Q: The target is a nucleotidyltransferase domain-containing protein from Streptomyces: MMDMRSLITLLRETASSEFLDSFWVVYLFGSARGGLRADSDVDLILVYGCGREEMARRFRLNACRRAWDAYGVQLDITLLNKEEEEDVGFVARERAVLILGSSESLTR

The starting binder is a nanobody: EVQLVESGGRLVRTGGSLRLSCAASGLTFSIYEMSWFRQAPGKEREVVADIFASGRPTWHADFVKGRFTISRDNAKNTVYLQMNSLKPEDTAVYYCARQGGSSPGGAHHWGQGTQVTVSS

Backbone model:
């Protein structure tokens, strides 16, 4: 069973390979905020820098594959660039919890 | 409850055009990447086109590039597939899906499908 530490490690490794010098932040929302459960999807939001859509798609593909292969866990990853998130305010609306981000995202 | 309802599929002659629609409800439509998939009899579902939340960028499979165009209207919670220069090999059930990257295929919720039949 995947725990929060394993999830964060998997996501950081995947994001680091895709977004080396770019802004990215991952939030957790939905039922997983109260703890990871083997029988439900893990709901995530990736907020990424504008113009990085292909990297975001690769991140989702790779993270989902790795979570399934290693733990049998289904990730459900919503992709929003910074402008889209600013327009919609989805993180606040869902009361999503920041779980990791790039060094650049953390200094801003 | 989340619902994705496709419409617009019908019988059309080779070289013809169709516009498919997918009406979404029960979700915050404007944040989701959306896709069209198709499945011909005896074949696996295959991705036809993708569109990001804000309407761009878009992607189209090589077998439909230049002929099909995905678009969306976030105010109407609707995604579209404009299909031009239709060929018999485009005959399939077309599905709208919200992307989320669950286990293989990436799609998370599916509509019921709409049948497109292209006659020679």
């Amino acid at each position: 069973m995947m725990d929060m530490r394993s999830l964060i490690t998997l996501l950081r490794e995947t994001a680091s390979s895709e977004f080396l010098d770019s802004f990215w932040v991952v939030y957790l929302f939905g039922s997983a905020r109260g703890g990871l459960r083997a029988d439900s999807d893990v709901d995530l939001i990736l907020v990424y820098g504008c113009g990085r859509e292909e990297m975001a798609r690769r991140f989702r593909l790779n993270a989902c594959r790795r979570a399934w292969d290693a733990y049998g866990v289904q990730l459900d990853i919503t992709l929003l660039n910074k402008e889209e998130e600013e327009d919609v305010g989805f993180v606040a609306r869902e009361r999503a919890v920041l779980i990791l981000g790039s060094s650049e995202s953390l200094t801003r | 409850e989340v619902q994705l309802v496709e419409s617009g599929g019908r019988l059309v002659r080779t070289g013809g055009s169709l516009r498919l629609s997918c009406a979404a409800s029960g979700l915050t439509f404007s944040i989701y990447e959306m896709s069209w998939f198709r499945q011909a009899p005896g074949k696996e579902r295959e991705v036809v086109a993708d569109i990001f939340a804000s309407g761009r960028p878009t992607w189209h499979a090589d077998f439909v590039k230049g002929r099909f165009t995905i678009s969306r209207d976030n105010a109407k919670n609707t995604v579209y597939l404009q299909m031009n220069s239709l060929k018999p090999e485009d005959t399939a059930v077309y599905y709208c899906a919200r992307q989320g990257g669950s286990s293989p295929g990436g799609a998370h919720h599916w509509g019921q499908g709409t049948q497109v039949t292209v006659s020679s």

What is the site like?

A: It spans target strands carrying Asp76, Ile77, Thr78 and Leu80, and helices carrying charged Arg57, Arg60 and Glu84 and hydrophobic Val88 and Phe90. Numbering is sequential along each chain, not by an antibody scheme. All structures and outcomes here are computed rather than measured.

Q: What does the binder swap Ile31→Val do in CDR1?

A: The predicted effect is strongly positive, and this candidate becomes the incumbent, the design that further swaps build on. The starting binder has no reliable placement, whereas Val31 nestles against target Thr78, Leu80, Val88 and Phe90. Valine keeps isoleucine's branching with one carbon fewer, suggesting that this mostly hydrophobic patch has little room.

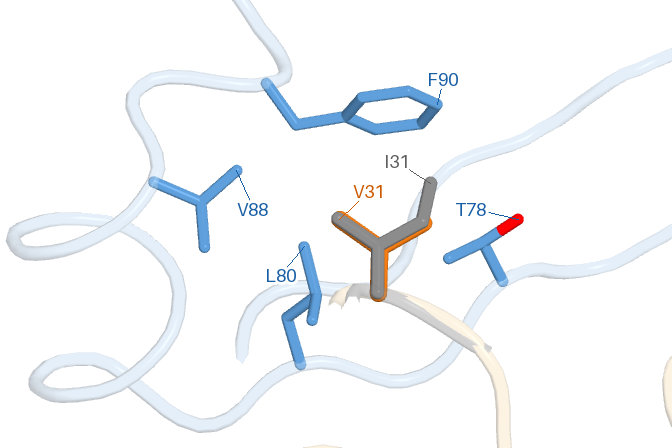
Ile31→Val, with the old side chain gray, the new one orange, and target Thr78, Leu80, Val88 and Phe90 blue. Dashes in these pictures mark polar contacts in a single prediction; the discussion ignores those that don't recur across predictions.

Q: And Ala53→Glu in CDR2?

A: That candidate is far less likely to bind, by the model. Ala53 only grazes target Leu80 and Glu84, and with glutamate the docking becomes uncertain. A longer, negative side chain may crowd the leucine or repel Glu84.

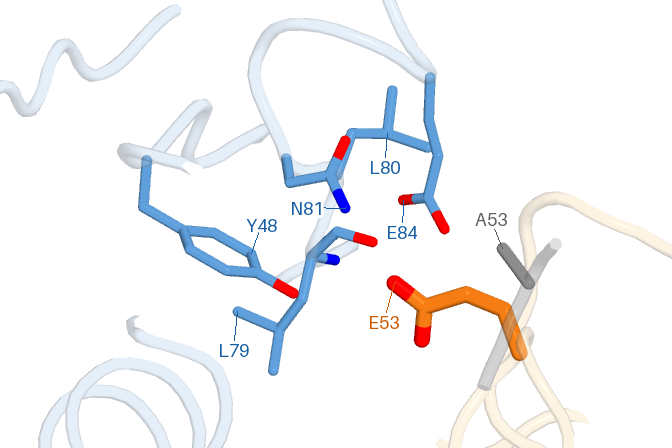
Ala53→Glu beside target Tyr48, Leu80 and Glu84.

Q: What about Ser30→Arg + Val31→Ile?

A: The predicted effect is strongly negative. Ser30 lightly touches target Val88, next to Val31's patch, and the candidate has no dependable pose. Restoring isoleucine probably suffices to explain this, so arginine's role is unclear.

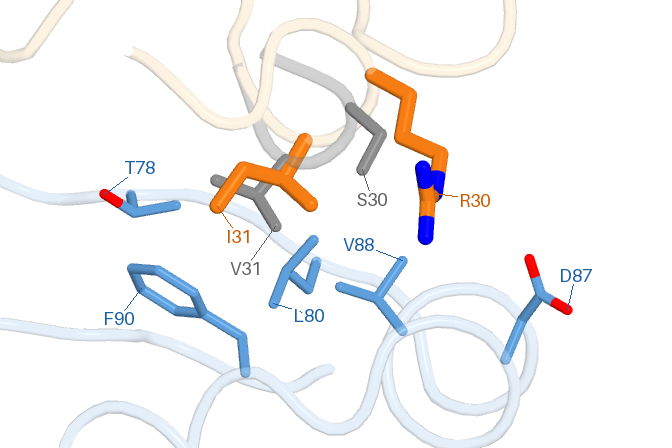
Ser30→Arg + Val31→Ile near target Thr78, Leu80, Val88 and Phe90.

Q: How does Val31→Phe fare?

A: By the model, it is much less likely to bind. Valine's packing gives way to an unsettled complex. Phenylalanine is hydrophobic too, so its bulk is the likely problem.

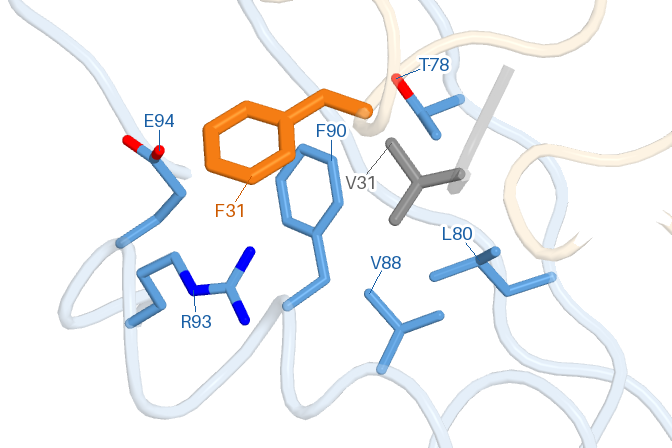
Val31→Phe with target Thr78, Leu80, Val88 and Phe90.

Q: What happens with Glu33→Ala in CDR1?

A: It has a large negative predicted effect. Glu33 forms salt bridges with target Arg57 and Arg60. Alanine has no charge to offer them, and no convincing pose remains.

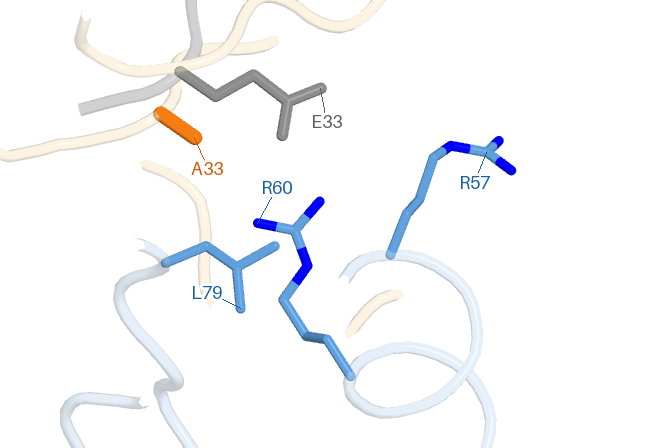
Glu33→Ala near target Arg57, Arg60 and Leu79.

Q: And Glu33→Asp?

A: This is also far less likely to bind, by the model, and its placement is unreliable. Aspartate keeps the charge but is one carbon shorter, which suggests that bridging the target's arginines takes glutamate's reach.

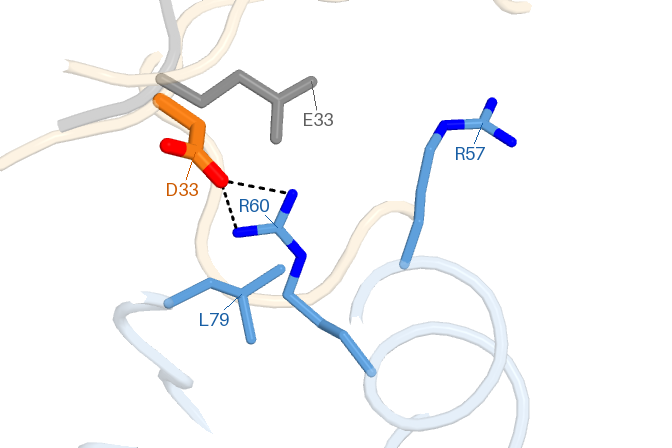
Glu33→Asp near target Arg57, Arg60 and Leu79.

Q: What does Val31→Tyr do?

A: The predicted effect is negative, so valine stays. Tyrosine still lies against target Val88 and Phe90 and adds a hydrogen bond to Glu94, but gives up Thr78 and Leu80. Binder Thr28 also loses target Phe90 and Arg93, and binder His108 loses its hydrogen bond to target Asp41. The ring seems to fit only by disturbing other contacts.

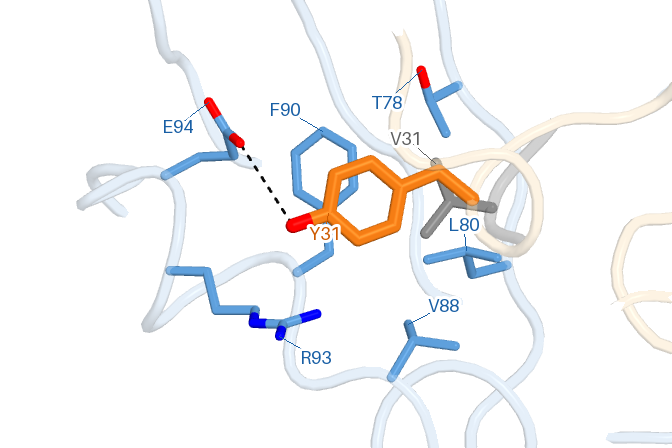
Val31→Tyr with target Thr78, Leu80, Val88, Phe90 and Glu94.

Q: How about Val31→Lys + Gly100→Asp?

A: The model makes this much less likely to bind and cannot place it with confidence. In the incumbent, CDR3's Gly100 hydrogen-bonds to target Ile77, backbone to backbone. Aspartate might obstruct that approach, and lysine would bring charge into valine's hydrophobic patch, but their effects cannot be separated.

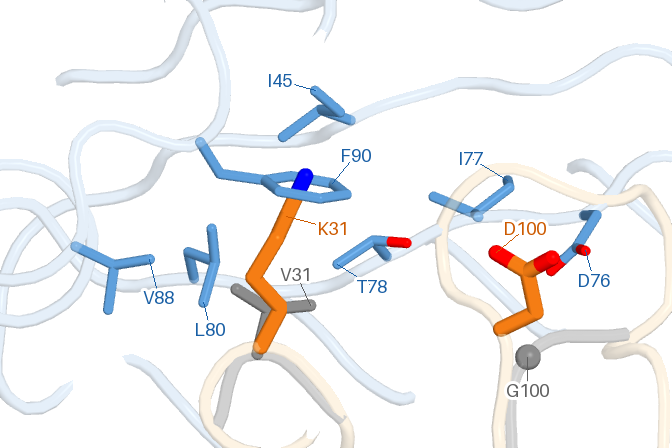
Val31→Lys + Gly100→Asp, laid onto the incumbent's pose, near target Asp76, Ile77, Thr78 and Phe90.

Q: And Phe52→Leu + Ser102→Gly?

A: Together their predicted effect is negative. CDR2's Phe52 rests on target Glu53 and Arg57, while leucine merely brushes Glu53. Binder Ser54 and Pro57 also lose their contacts with target Glu84 and Glu53, respectively. In CDR3, glycine drops only a faint touch on target Gln74, so the missing ring is the likelier cause, though unproven.

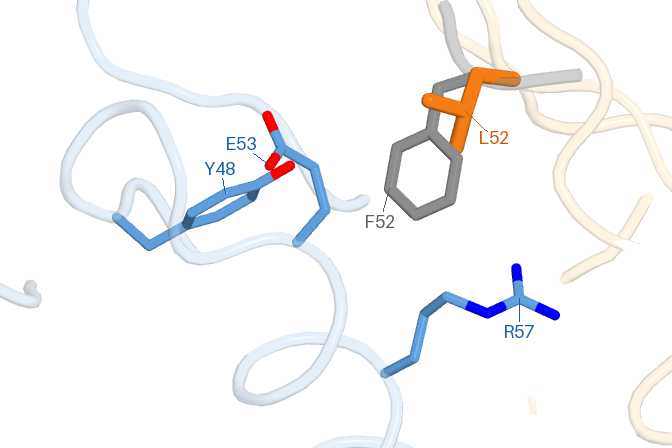
Phe52→Leu beside target Tyr48, Glu53 and Arg57.

Q: What comes of Ser30→Gly + Gly101→Ala?

A: A strongly negative predicted effect, with no trustworthy pose. The original contacts are light: Ser30 with target Val88, and Gly101 with target Arg60, Cys64 and Leu75. A looser CDR1 or a crowded CDR3 could be responsible.

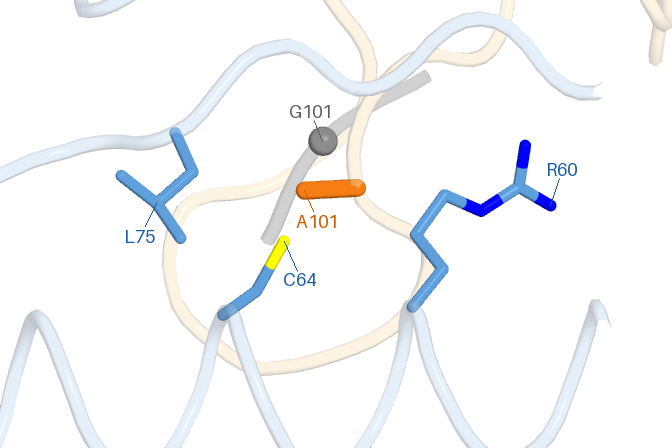
Gly101→Ala near target Arg60, Cys64 and Leu75.

Q: What about Ser102→Ala + His108→Met?

A: This candidate is more likely to bind, by the model, and becomes the incumbent. Ser102 had grazed target Cys64, Gln74 and Leu75, while His108 hydrogen-bonded to target Asp41 and leaned on Asp76. Neither replacement holds a steady contact. However, binder Gly105 and Ala107 gain backbone hydrogen bonds with target Leu75, and Ala107 meets target Gln74. The benefit may come from CDR3 settling differently, and neither swap can be credited alone.

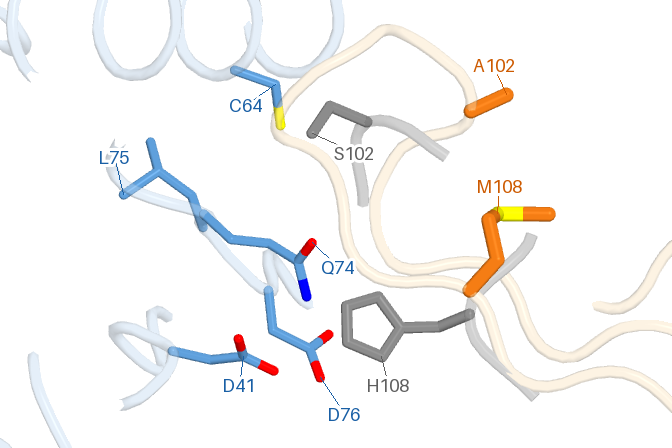
Ser102→Ala + His108→Met with target Asp41, Cys64, Gln74, Leu75 and Asp76.

Q: How does Val31→Trp + Ser54→His fare?

A: It is far less likely to bind, by the model, which finds no firm placement. Tryptophan probably overfills valine's patch, and histidine may disrupt the packing and hydrogen bonds between Ser54 and target Glu84. Either could be enough.

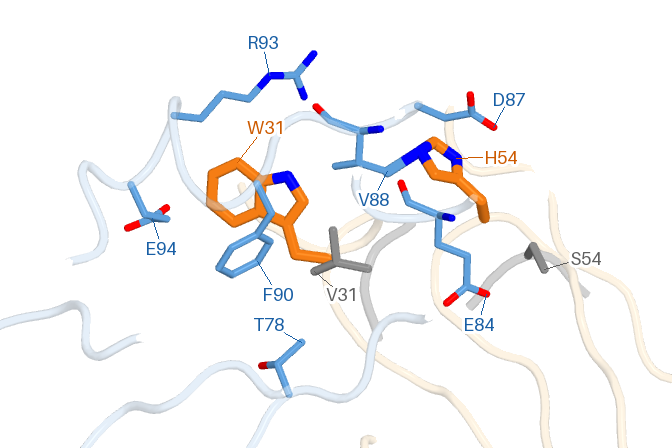
Val31→Trp + Ser54→His near target Thr78, Glu84, Val88 and Phe90.

Q: And Pro104→Leu in CDR3?

A: Its predicted effect is negative. Proline sits against target Trp68, whereas leucine finds no lasting partner. Binder Ala102 picks up target Cys64, and Met108 picks up target Gln74 and Asp76, but the contacts made by binder Gly105 and Ala107 disappear. Proline's rigidity may help shape the loop.

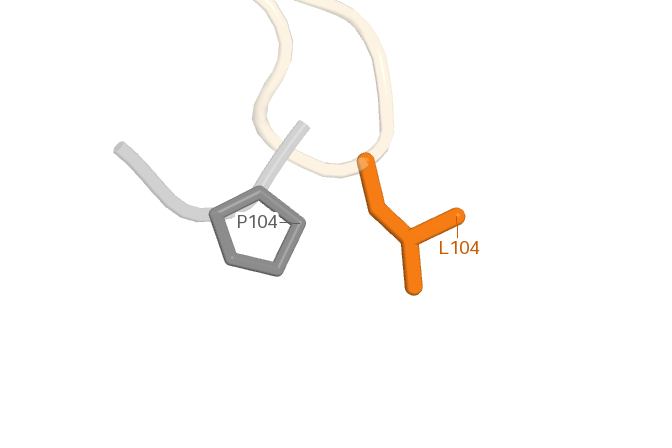
Pro104→Leu, with the old binder laid onto the new pose and no target residue close enough to draw.

Q: What does Phe52→Glu + Ser103→Phe do?

A: The predicted effect is heavily negative, and the binding arrangement becomes uncertain. Glutamate replaces the ring lying on target Glu53 and Arg57, possibly repelling the former. Phenylalanine removes the Ser103 hydroxyl that hydrogen-bonds to the backbone of target Leu61. Both losses could matter.

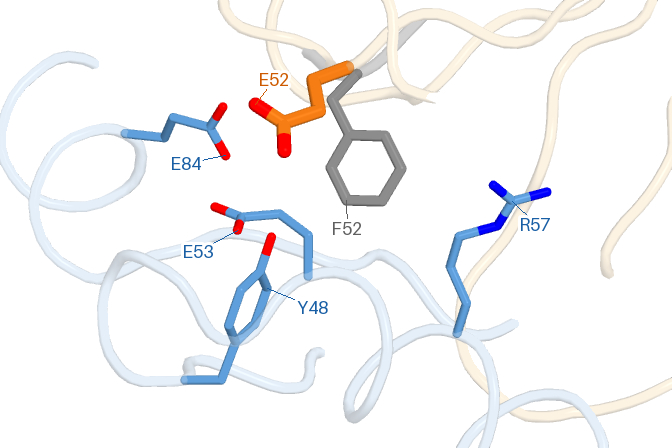
Phe52→Glu, laid onto the incumbent's pose, near target Tyr48, Glu53, Arg57 and Glu84.

Q: How about Tyr32→His in CDR1?

A: By the model, it is more likely to bind, and it takes over as incumbent. Tyrosine presses on target Thr78, which histidine only skims. Meanwhile, binder Ala102 gains target Leu61 and Met108 gains target Gln74 and Asp76, while binder Gly105 and Ala107 lose their contacts. Pro104→Leu shows a similar trade with the opposite outcome, so the contacts do not clearly explain this gain.

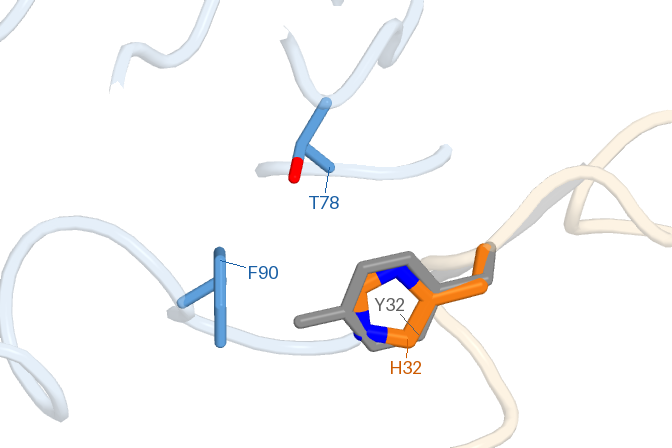
Tyr32→His beside target Thr78 and Phe90.

Q: And Asp50→Leu + Gly101→Ala?

A: The pair has a large negative predicted effect. Binder position 50, in CDR2, hardly touches target Arg57 either way. Gly101's backbone hydrogen bond to target Arg60 gives way to alanine packing against Cys64. Binder Glu33 gains packing on target Arg57, but Phe52 loses target Leu79 and Ala102 loses target Leu61. Both candidates containing Ala101 fare poorly, hinting that glycine matters, though neither isolates it.

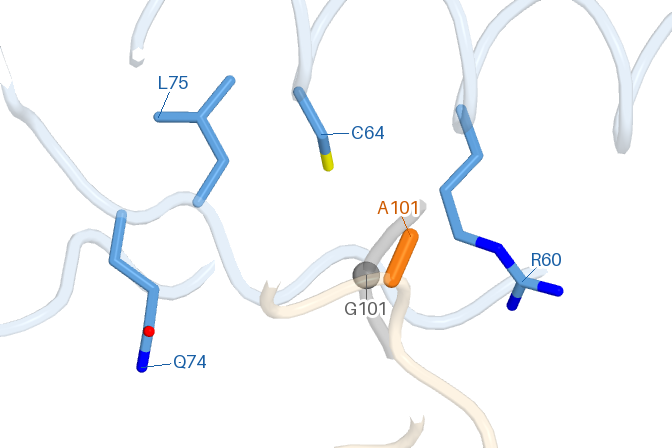
Gly101→Ala with target Arg60, Cys64, Gln74 and Leu75.

Q: Which design ranks highest overall?

A: The one carrying Ile31→Val + Tyr32→His + Ser102→Ala + His108→Met. It has a confidently predicted interface and is far more likely to bind than the start, by the model. Its sequence is: EVQLVESGGRLVRTGGSLRLSCAASGLTFSVHEMSWFRQAPGKEREVVADIFASGRPTWHADFVKGRFTISRDNAKNTVYLQMNSLKPEDTAVYYCARQGGASPGGAMHWGQGTQVTVSS

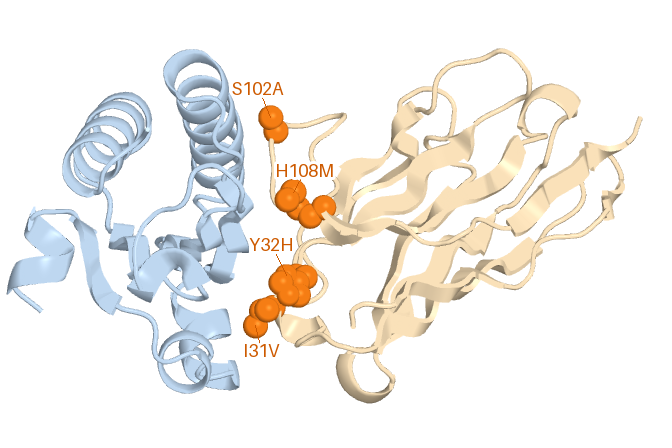
The whole final complex, with the target pale blue, the binder pale orange, and side chains that differ from the start as orange spheres.

Q: What does this target want from a binder?

A: In CDR1, the predictions favor compact Val31 against target Thr78, Leu80, Val88 and Phe90, with Thr28 also on Phe90, and Glu33 reaching target Arg57 and Arg60. They prefer histidine to tyrosine at binder position 32.

In CDR2, they favor aromatic Phe52 across target Glu53, Arg57 and Leu79, small Ala53, and Ser54 hydrogen-bonding to target Glu84.

In the favored CDR3, Arg98 forms a salt bridge with target Asp76, while Gly100 and Gly101 offer backbone hydrogen bonds to target Ile77 and Arg60. Ala102 and Met108, favored as a pair, add packing, and Pro104 is worth keeping.

The predictions argue against side chains larger than valine at binder position 31, a shortened or neutral one at 33, and glutamate at 53. Less certainly, because those swaps come in pairs, they also discourage replacing Phe52 or the glycines at 100 and 101.